# An antibody Fv against a bacterial dehydratase

A tryptophan, flanked in sequence by a lysine and an aspartate, marks one strand of the surface this antibody faces. The target is 3-hydroxydecyl-(acyl carrier protein) dehydratase, a bacterial enzyme, and the site consists mostly of strands that mix charged and nonpolar side chains. Every structure and binding outcome here is computed, not measured.

The target sequence: MFSSDEICQLIPHAGAMCLIDFVEKWDKDSILCTTQTHQKQDNPLLSNGILHTSALIEYGAQAMAVHGALIAKESKEKMQKGYLAALRGIDFYQNAEINSVTSPLVIEATRRLASHGNMIYDFLITSEGENLISGRATVVAIFND

The starting Fv: VH: QVQLQESGPGLVKPSETLSLTCTVSGFSVKDDNWHWVRQAPGKGLEWLGVISTSRSTNYNTPFTSRLTISVDTSKNQFSLKLSSVTAADTAVYYCAREYLRAFDHWGQGTLVTVSS VL: EIVLTQSPDFQSVTPKEKVTITCRASQSVGWVLHWYQQKPDQSPKLLIKHASQLQSGIPSRFSGSGSGTDFTLTINSLEAEDAATYYCQQSSIKPLTFGQGTKLEIK

In silico complex, binder last:
């Protein structure tokens, strides 16, 4: 289990843009994170006071980046840059103002492919066991120069 | 390594409460989601319910009024109580650990027969 | 509730054959589908998680594929020890459900 301070050091995000509170579980293929940052009024993804379900794509992307960084750390590499390159098969299970969800978000991602810093993940985000969004994303990570 | 062992009476009378305990070793019961699954003789697998790390429970629809799943962290155990049993509840009962959505560890199973 | 329908219910196979078992979900489960092997008088054993990820310690002749509603378990050169009942299971949407099972026997 990792705290938000440790998580923010693994990925190139800081302050309010570091959206993940905890890494609960992970292995070589998968990660499970939790967070309550969707409830914060300083959340940088708010649009006119609303955190839309589509903002959860960034939550997924950060969990994927954290997973990539954890794998790289075991190989003594450090992530320098990370960004979301592609999305596919995005399903919205509910239309909701995510900032009004009172329970923690659970972000799960499973890595399907990794090659030269390009990683493909499937992801699912839930709250209290109810699905919010799922899909597939390509994230690009650049490690040690 | 994680190991799970079911224990409890193998024979239960109709209308009484079936009570089983799963003893977990090699890992702390507080850190994972824990499931009960059963299998009637010659039949397939049936999910009964889960208790999560937050102690929230979710039960399969037919069991919502009769099933209780609980955790005892001091004994590193979780338990099942199924009230008002009938012959239809005769099955092998398994406890299982959920890790990243999959059941990666299962107990050996214990047969519970509901009979007069 | 999501119904998982496996095909076939039963198959008698010879060693070294390629075996394919399908699992169809009544509605999308995304990638959150797993495969278990159960030998007679044993507890289930996880083979494949998350549609296609081989569980540690499982022989590479086992593979999984699919997403959404249609999933496949493949055994690429059946061995005698693979005689068992195979179950798919979804954990996308509660209640969690299993397929009815596919029994493989060796000729």
């Amino acid at each position: 289990m990792f705290s938000s301070d440790e998580i923010c050091q693994l990925i190139p995000h800081a302050g309010a843009m570091c959206l993940i509170d905890f890494v609960e579980k992970w292995d070589k293929d998968s990660i499970l994170c939790t967070t309550q940052t969707h409830q914060k009024q300083d959340n940088p993804l708010l649009s006119n006071g609303i955190l839309h379900t589509s903002a959860l794509i960034e939550y997924g992307a950060q969990a994927m980046a954290v997973h990539g960084a954890l794998i790289a750390k075991e190989s003594k590499e450090k992530m320098q840059k990370g960004y979301l390159a592609a999305l596919r098969g995005i399903d919205f299970y509910q239309n909701a103002e995510i900032n009004s969800v009172t329970s923690p978000l659970v972000i799960e991602a499973t890595r399907r492919l990794a090659s030269h810093g390009n990683m493909i993940y499937d992801f699912l985000i839930t709250s209290e066991g109810e699905n919010l969004i799922s899909g597939r994303a390509t994230v690009v990570a650049i490690f040690n120069d | 390594q994680v190991q799970l062992q079911e224990s409890g009476p193998g024979l239960v009378k109709p209308s009484e409460t079936l009570s089983l305990t799963c003893t977990v070793s090699g890992f702390s019961v507080k850190d994972d989601n824990w499931h009960w699954v059963r299998q009637a003789p010659g039949k397939g697998l049936e999910w009964l319910g889960v208790i999560s790390t937050s102690r929230s429970t979710n039960y399969n629809t037919p069991f919502t009024s009769r099933l209780t799943i609980s955790v005892d962290t001091s004994k590193n155990q979780f338990s099942l109580k199924l009230s008002s049993v009938t012959a239809a509840d005769t099955a092998v009962y398994y406890c299982a650990r959920e890790y990243l959505r999959a059941f990666d560890h299962w107990g050996q199973g214990t047969l519970v027969t509901v009979s007069s | 509730e999501i119904v998982l329908t496996q095909s076939p219910d039963f198959q008698s196979v010879t060693p070294k054959e390629k075996v394919t078992i399908t699992c169809r979900a009544s509605q999308s489960v995304g990638w959150v589908l797993h495969w278990y092997q159960q030998k007679p008088d044993q507890s289930p054993k996880l083979l494949i998680k998350h549609a296609s990820q081989l569980q540690s310690g499982i022989p590479s002749r086992f593979s999984g594929s699919g997403s959404g509603t249609d999933f496949t378990l493949t055994i690429n050169s059946l061995e005698a020890e693979d005689a068992a009942t195979y179950y798919c299971q979804q954990s996308s949407i509660k209640p969690l459900t299993f397929g009815q099972g596919t029994k493989l026997e060796i000729k």

Residues are numbered sequentially along each chain, not by an antibody scheme. In the starting model, heavy-chain D32 and R101 form salt bridges with target K25 and E108, respectively. Light-chain K49 pairs with target D27, and light-chain W31 lies across target D122, F123 and L124. Each mutant is made from, and compared with, the best design so far, called the current lead.

## CDR-H3 and CDR-L3

Should heavy-chain R101->E + light-chain K94->L be made, predicted recognition of the target deteriorates sharply. Heavy-chain R101, in CDR-H3, rests against target E108 and pairs with its charge, while light-chain K94, in CDR-L3, only grazes target G129. The mutant cannot be placed reliably on the target. Repulsion between two glutamates is a likely cause, though the pair of mutations cannot be separated here. The starting design remains the lead.

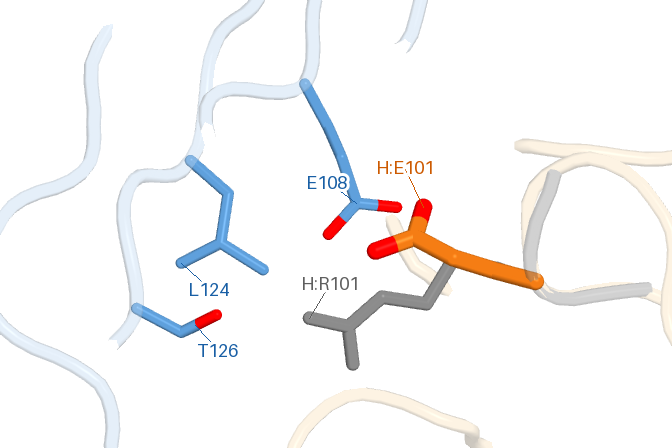
Heavy-chain R101->E is laid onto the earlier pose, with the old side chain in gray, the new one in orange and target E108, L124 and T126 in blue. Dashes in these pictures mark polar contacts in a single prediction; only those that persist from model to model count as bonds in the text.

The light-chain S92->F mutant is expected to bind far more strongly than the current lead. The CDR-L3 serine hardly reaches target N131, whereas phenylalanine settles against target Y93, L124 and N131. Burying a ring among these partly nonpolar neighbours probably outweighs the loss of a hydrogen bond from light-chain Q53 to the backbone of target R111. This mutant becomes the lead.

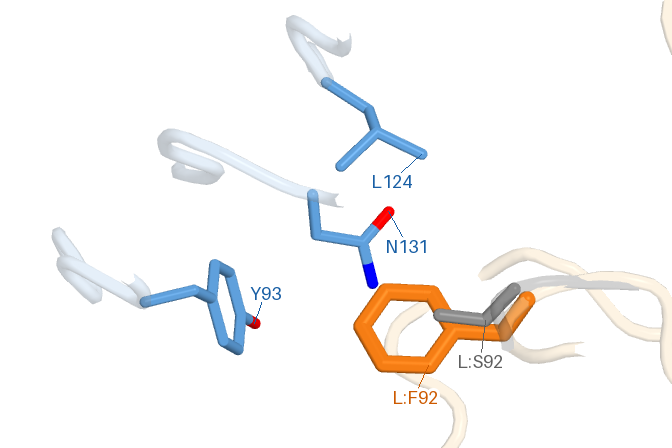
Light-chain S92->F is shown with target Y93, L124 and N131.

Heavy-chain L100->N + R101->L brings a large loss of predicted affinity. In the lead, these CDR-H3 residues meet target K25 and E108, respectively. The mutant adopts a different pose, with the asparagine hydrogen-bonded to the backbone of target L87 and the new leucine against target I90 and F92. New contacts, then, need not make up for those abandoned. Neither mutation is kept.

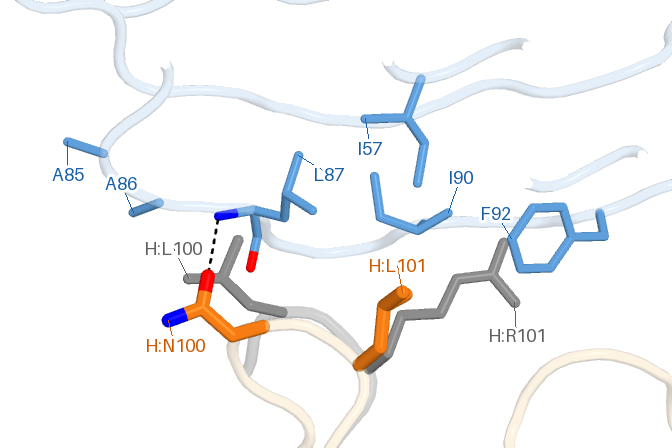
Heavy-chain L100->N + R101->L is shown near target L87, I90 and F92, with the old binder laid onto the new pose.

For heavy-chain R101->H, modelled binding is much lower. The lead's salt bridge to target E108 gives way to a model with no dependable pose. Histidine is shorter than arginine and mostly neutral, so it probably lacks both the reach and the charge to serve that glutamate. Arginine stays.

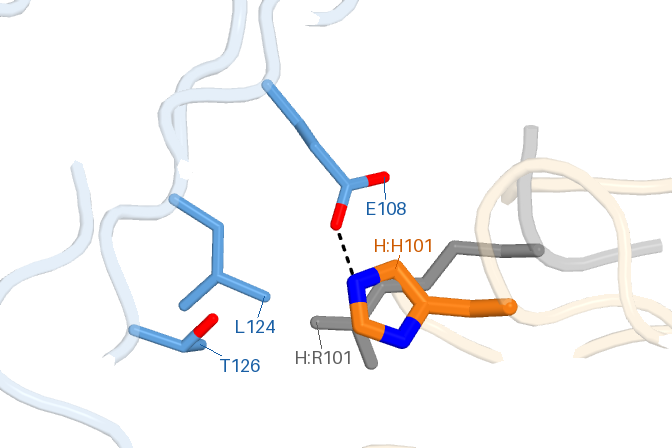
Heavy-chain R101->H is shown with target E108, L124 and T126.

## CDR-L1, CDR-L2 and the loops facing target K25

With light-chain G30->S + S52->G in place, the target is predicted to be engaged better than by the current lead. In CDR-L1, a glycine with no steady contact becomes a serine that brushes target S134. In CDR-L2, position 52 gives up its hydrogen bond to target R112 and keeps only a faint contact. These small changes do not readily explain the gain, and this mutant alone cannot assign the credit. Both mutations carry forward.

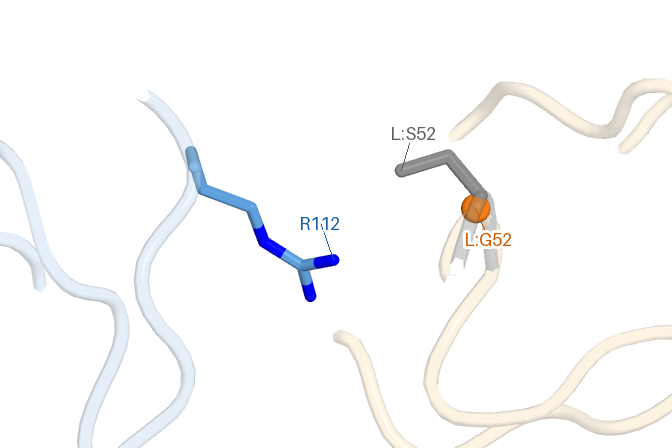
Light-chain S52->G is shown beside target R112.

Should heavy-chain Y99->F be made, computed recognition improves. The CDR-H3 tyrosine leans on target K25 and hydrogen-bonds to the backbone of target W26. Phenylalanine loses that bond but lies against both target K25 and D27. A hydroxyl must shed water to enter an interface, and this one may not repay the cost, or may hold the ring away from a closer fit. The mutation joins the lead.

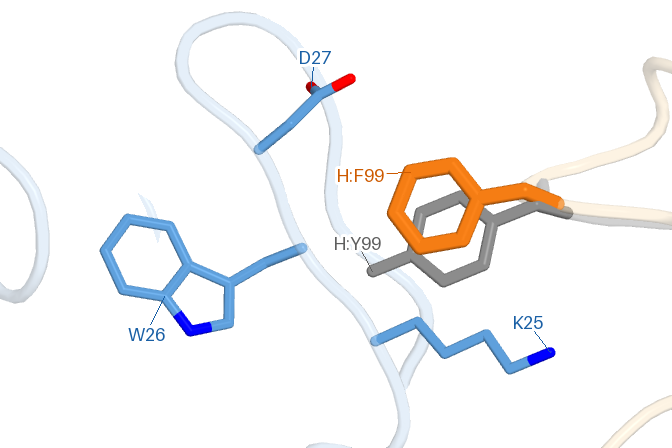
Heavy-chain Y99->F is shown with target K25, W26 and D27.

The heavy-chain D31->H mutant is predicted to bind about as well as the current lead. Either side chain at this CDR-H1 position only skims target K25, which suggests that the aspartate's charge is too peripheral to matter much. The lead is unchanged.

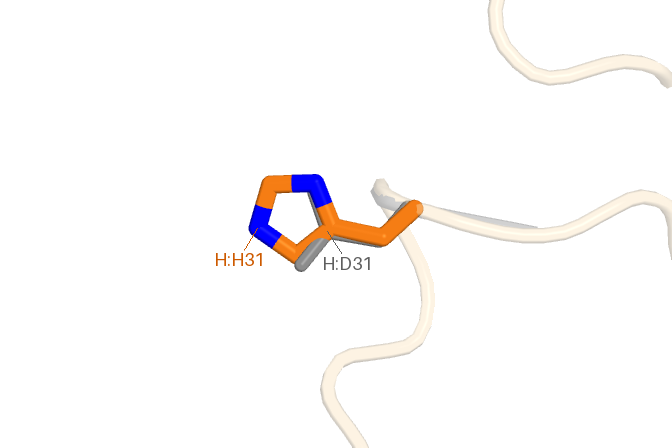
Heavy-chain D31->H is shown with no target residue close enough to be drawn.

Light-chain S30->Y gives a loss of predicted affinity. Where serine just reaches target S134, tyrosine presses against it and against target Y93, to which it also hydrogen-bonds. However, light-chain F92 loses its contact with target Y93, and light-chain W31 loses a hydrogen bond to the backbone of target F123. The bulky ring seems to win its contacts at its neighbours' expense, and serine is retained.

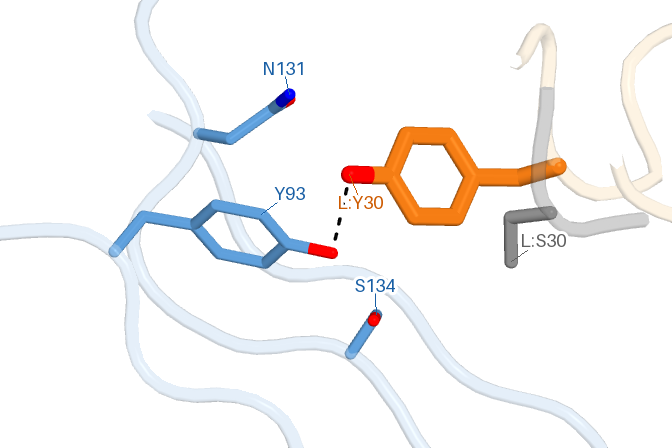
Light-chain S30->Y is shown with target Y93, N131 and S134.

For heavy-chain D32->P + L100->H, computed binding is far lower. In the lead, the CDR-H1 aspartate forms a salt bridge with target K25, and the CDR-H3 leucine nestles against target K25, W26 and L32. The mutant has no trustworthy pose. Proline removes the charge and restricts the backbone, while histidine brings polarity to a largely nonpolar contact. Either could be responsible, and both are dropped.

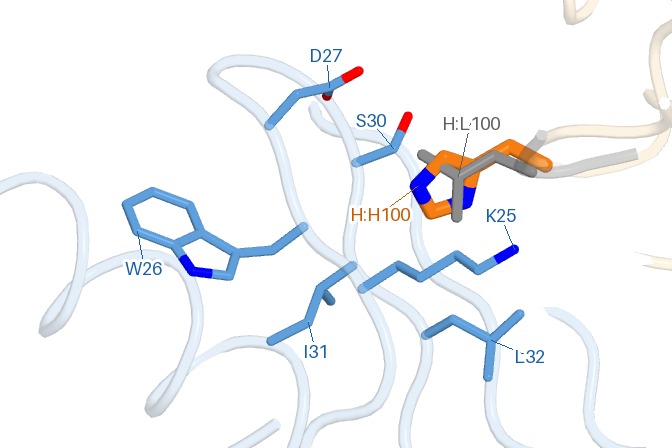
Heavy-chain L100->H is shown among target residues including K25, W26 and L32.

## Around target D27 and R112

With light-chain K49->D + G52->D in place, modelled engagement is far worse than for the current lead. The framework lysine pairs with target D27 in the lead, and the glycine sits at the fringe of target R112. The mutant's placement is uncertain. An aspartate at position 49 would plausibly repel target D27, and any attraction between the other aspartate and target R112 evidently fails to rescue the pair. Their separate effects are unknown, and neither is kept.

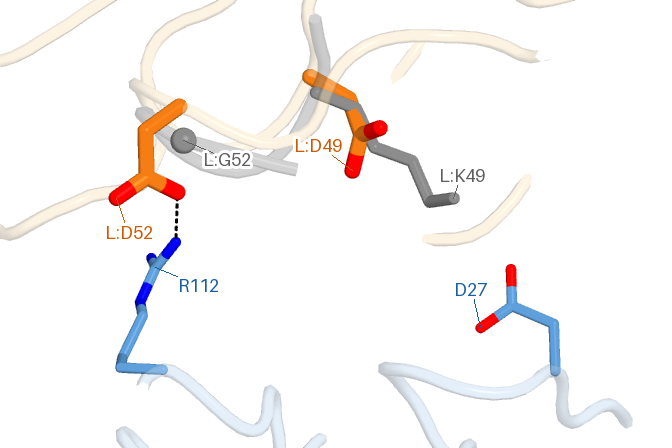
Light-chain K49->D + G52->D is shown with target D27 and R112.

Should heavy-chain F99->K be made, predicted recognition falls steeply. The ring's packing against target K25 and D27 shrinks to a glancing contact with K25, and light-chain Q53 loses its hydrogen bond to target D27. Although an acid lies nearby, the new lysine forms no salt bridge with it. This spot appears to suit a flat ring better than a flexible cation beside the target's own lysine. Phenylalanine stays.

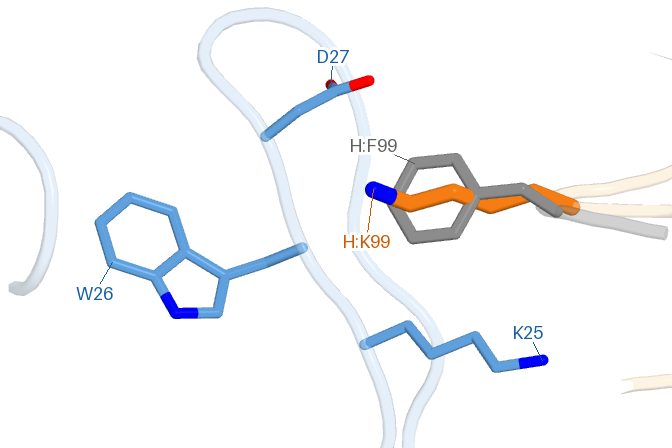
Heavy-chain F99->K is shown with target K25, W26 and D27.

The light-chain G52->S mutant is expected to bind on par with the current lead. Restoring serine turns a marginal contact with target R112 back into a hydrogen bond, apparently with little net benefit. This also suggests that light-chain G30->S accounts for the earlier gain from the paired mutations. The lead keeps its glycine.

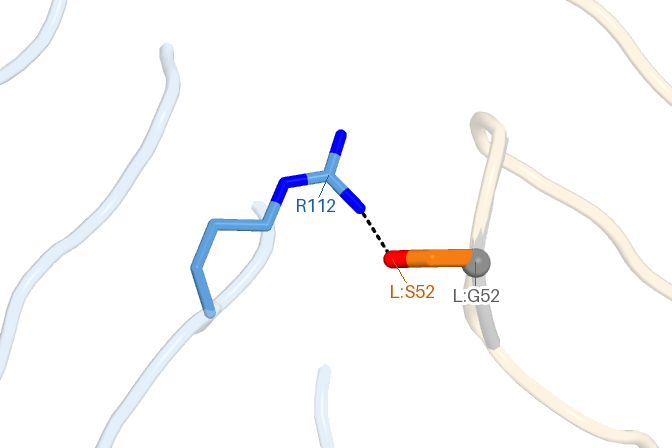
Light-chain G52->S is shown beside target R112.

## Opposite target E108 and Y93

Heavy-chain R101->G produces a large loss of predicted affinity. Glycine has no side chain to lie along target E108 or pair with its charge, and no convincing pose emerges. Added loop flexibility may contribute, but the simplest reading is the missing cation, since every mutant replacing this arginine fares badly. The lead stands.

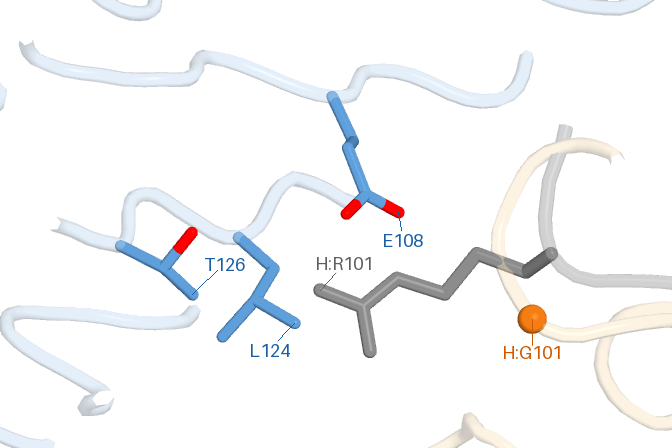
Heavy-chain R101->G is shown with target E108, L124 and T126.

For light-chain F92->R, modelled binding is much lower. Phenylalanine fits against target Y93, L124 and N131, whereas arginine merely brushes target Y93, G129 and N131. Light-chain W31 gains contact with target E108 but loses its hydrogen bond to the backbone of target F123, and light-chain H50 no longer rests on target T110. Size alone seems insufficient here without a nonpolar face, and the mutation is not kept.

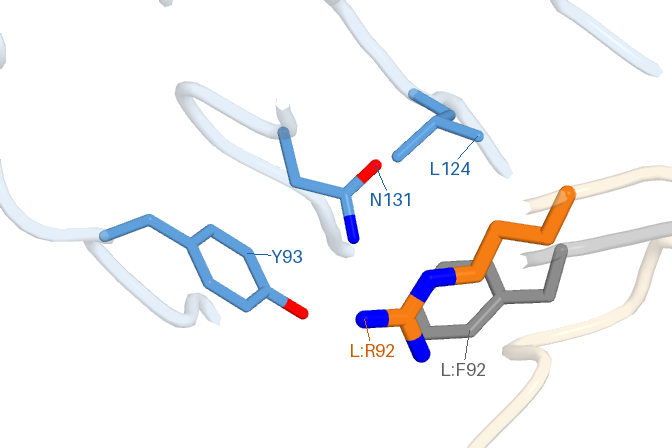
Light-chain F92->R is shown with target Y93, L124 and N131.

## The whole interface

The best design overall carries heavy-chain Y99->F and light-chain G30->S + S52->G + S92->F. It is predicted to bind far better than the start, and its interface is modelled with confidence.

Its sequence: VH: QVQLQESGPGLVKPSETLSLTCTVSGFSVKDDNWHWVRQAPGKGLEWLGVISTSRSTNYNTPFTSRLTISVDTSKNQFSLKLSSVTAADTAVYYCAREFLRAFDHWGQGTLVTVSS VL: EIVLTQSPDFQSVTPKEKVTITCRASQSVSWVLHWYQQKPDQSPKLLIKHAGQLQSGIPSRFSGSGSGTDFTLTINSLEAEDAATYYCQQSFIKPLTFGQGTKLEIK

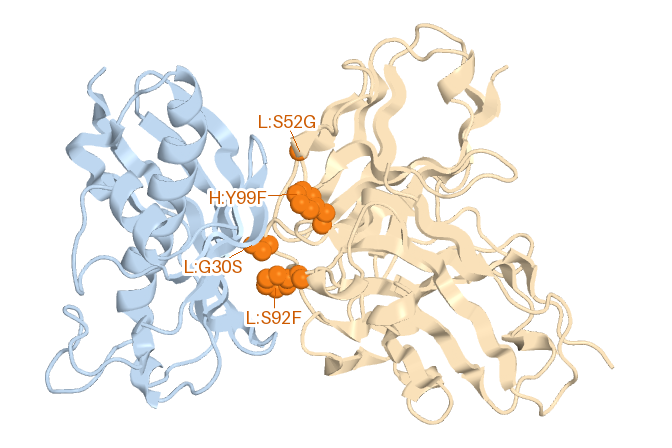
The final complex is shown with the target in pale blue, the binder in pale orange and the side chains that differ from the start as orange spheres.

The predictions favor a binder that answers this target's charges and covers its nonpolar patches. The clearest needs are a long cation at heavy-chain 101 for target E108 and aromatic rings at two positions: light-chain 92, against target Y93, L124 and N131, and heavy-chain 99, against target K25 and D27. Phenylalanine is the best residue tried at both.

Heavy-chain D32 and light-chain K49 supply the other salt bridges, and heavy-chain L100 adds nonpolar contact, though the evidence for these three comes only from double mutants. Light-chain W31, H50 and Q53 contribute packing and hydrogen bonds in the model but remain untested. Light-chain 30 appears to favor a small residue such as serine, while heavy-chain 31 accepts aspartate or histidine and light-chain 52 accepts glycine or serine.

The predictions argue against removing or reversing the paired charges, replacing either phenylalanine with a cation, and adding bulk that disturbs neighbouring contacts, even when it brings a new hydrogen bond.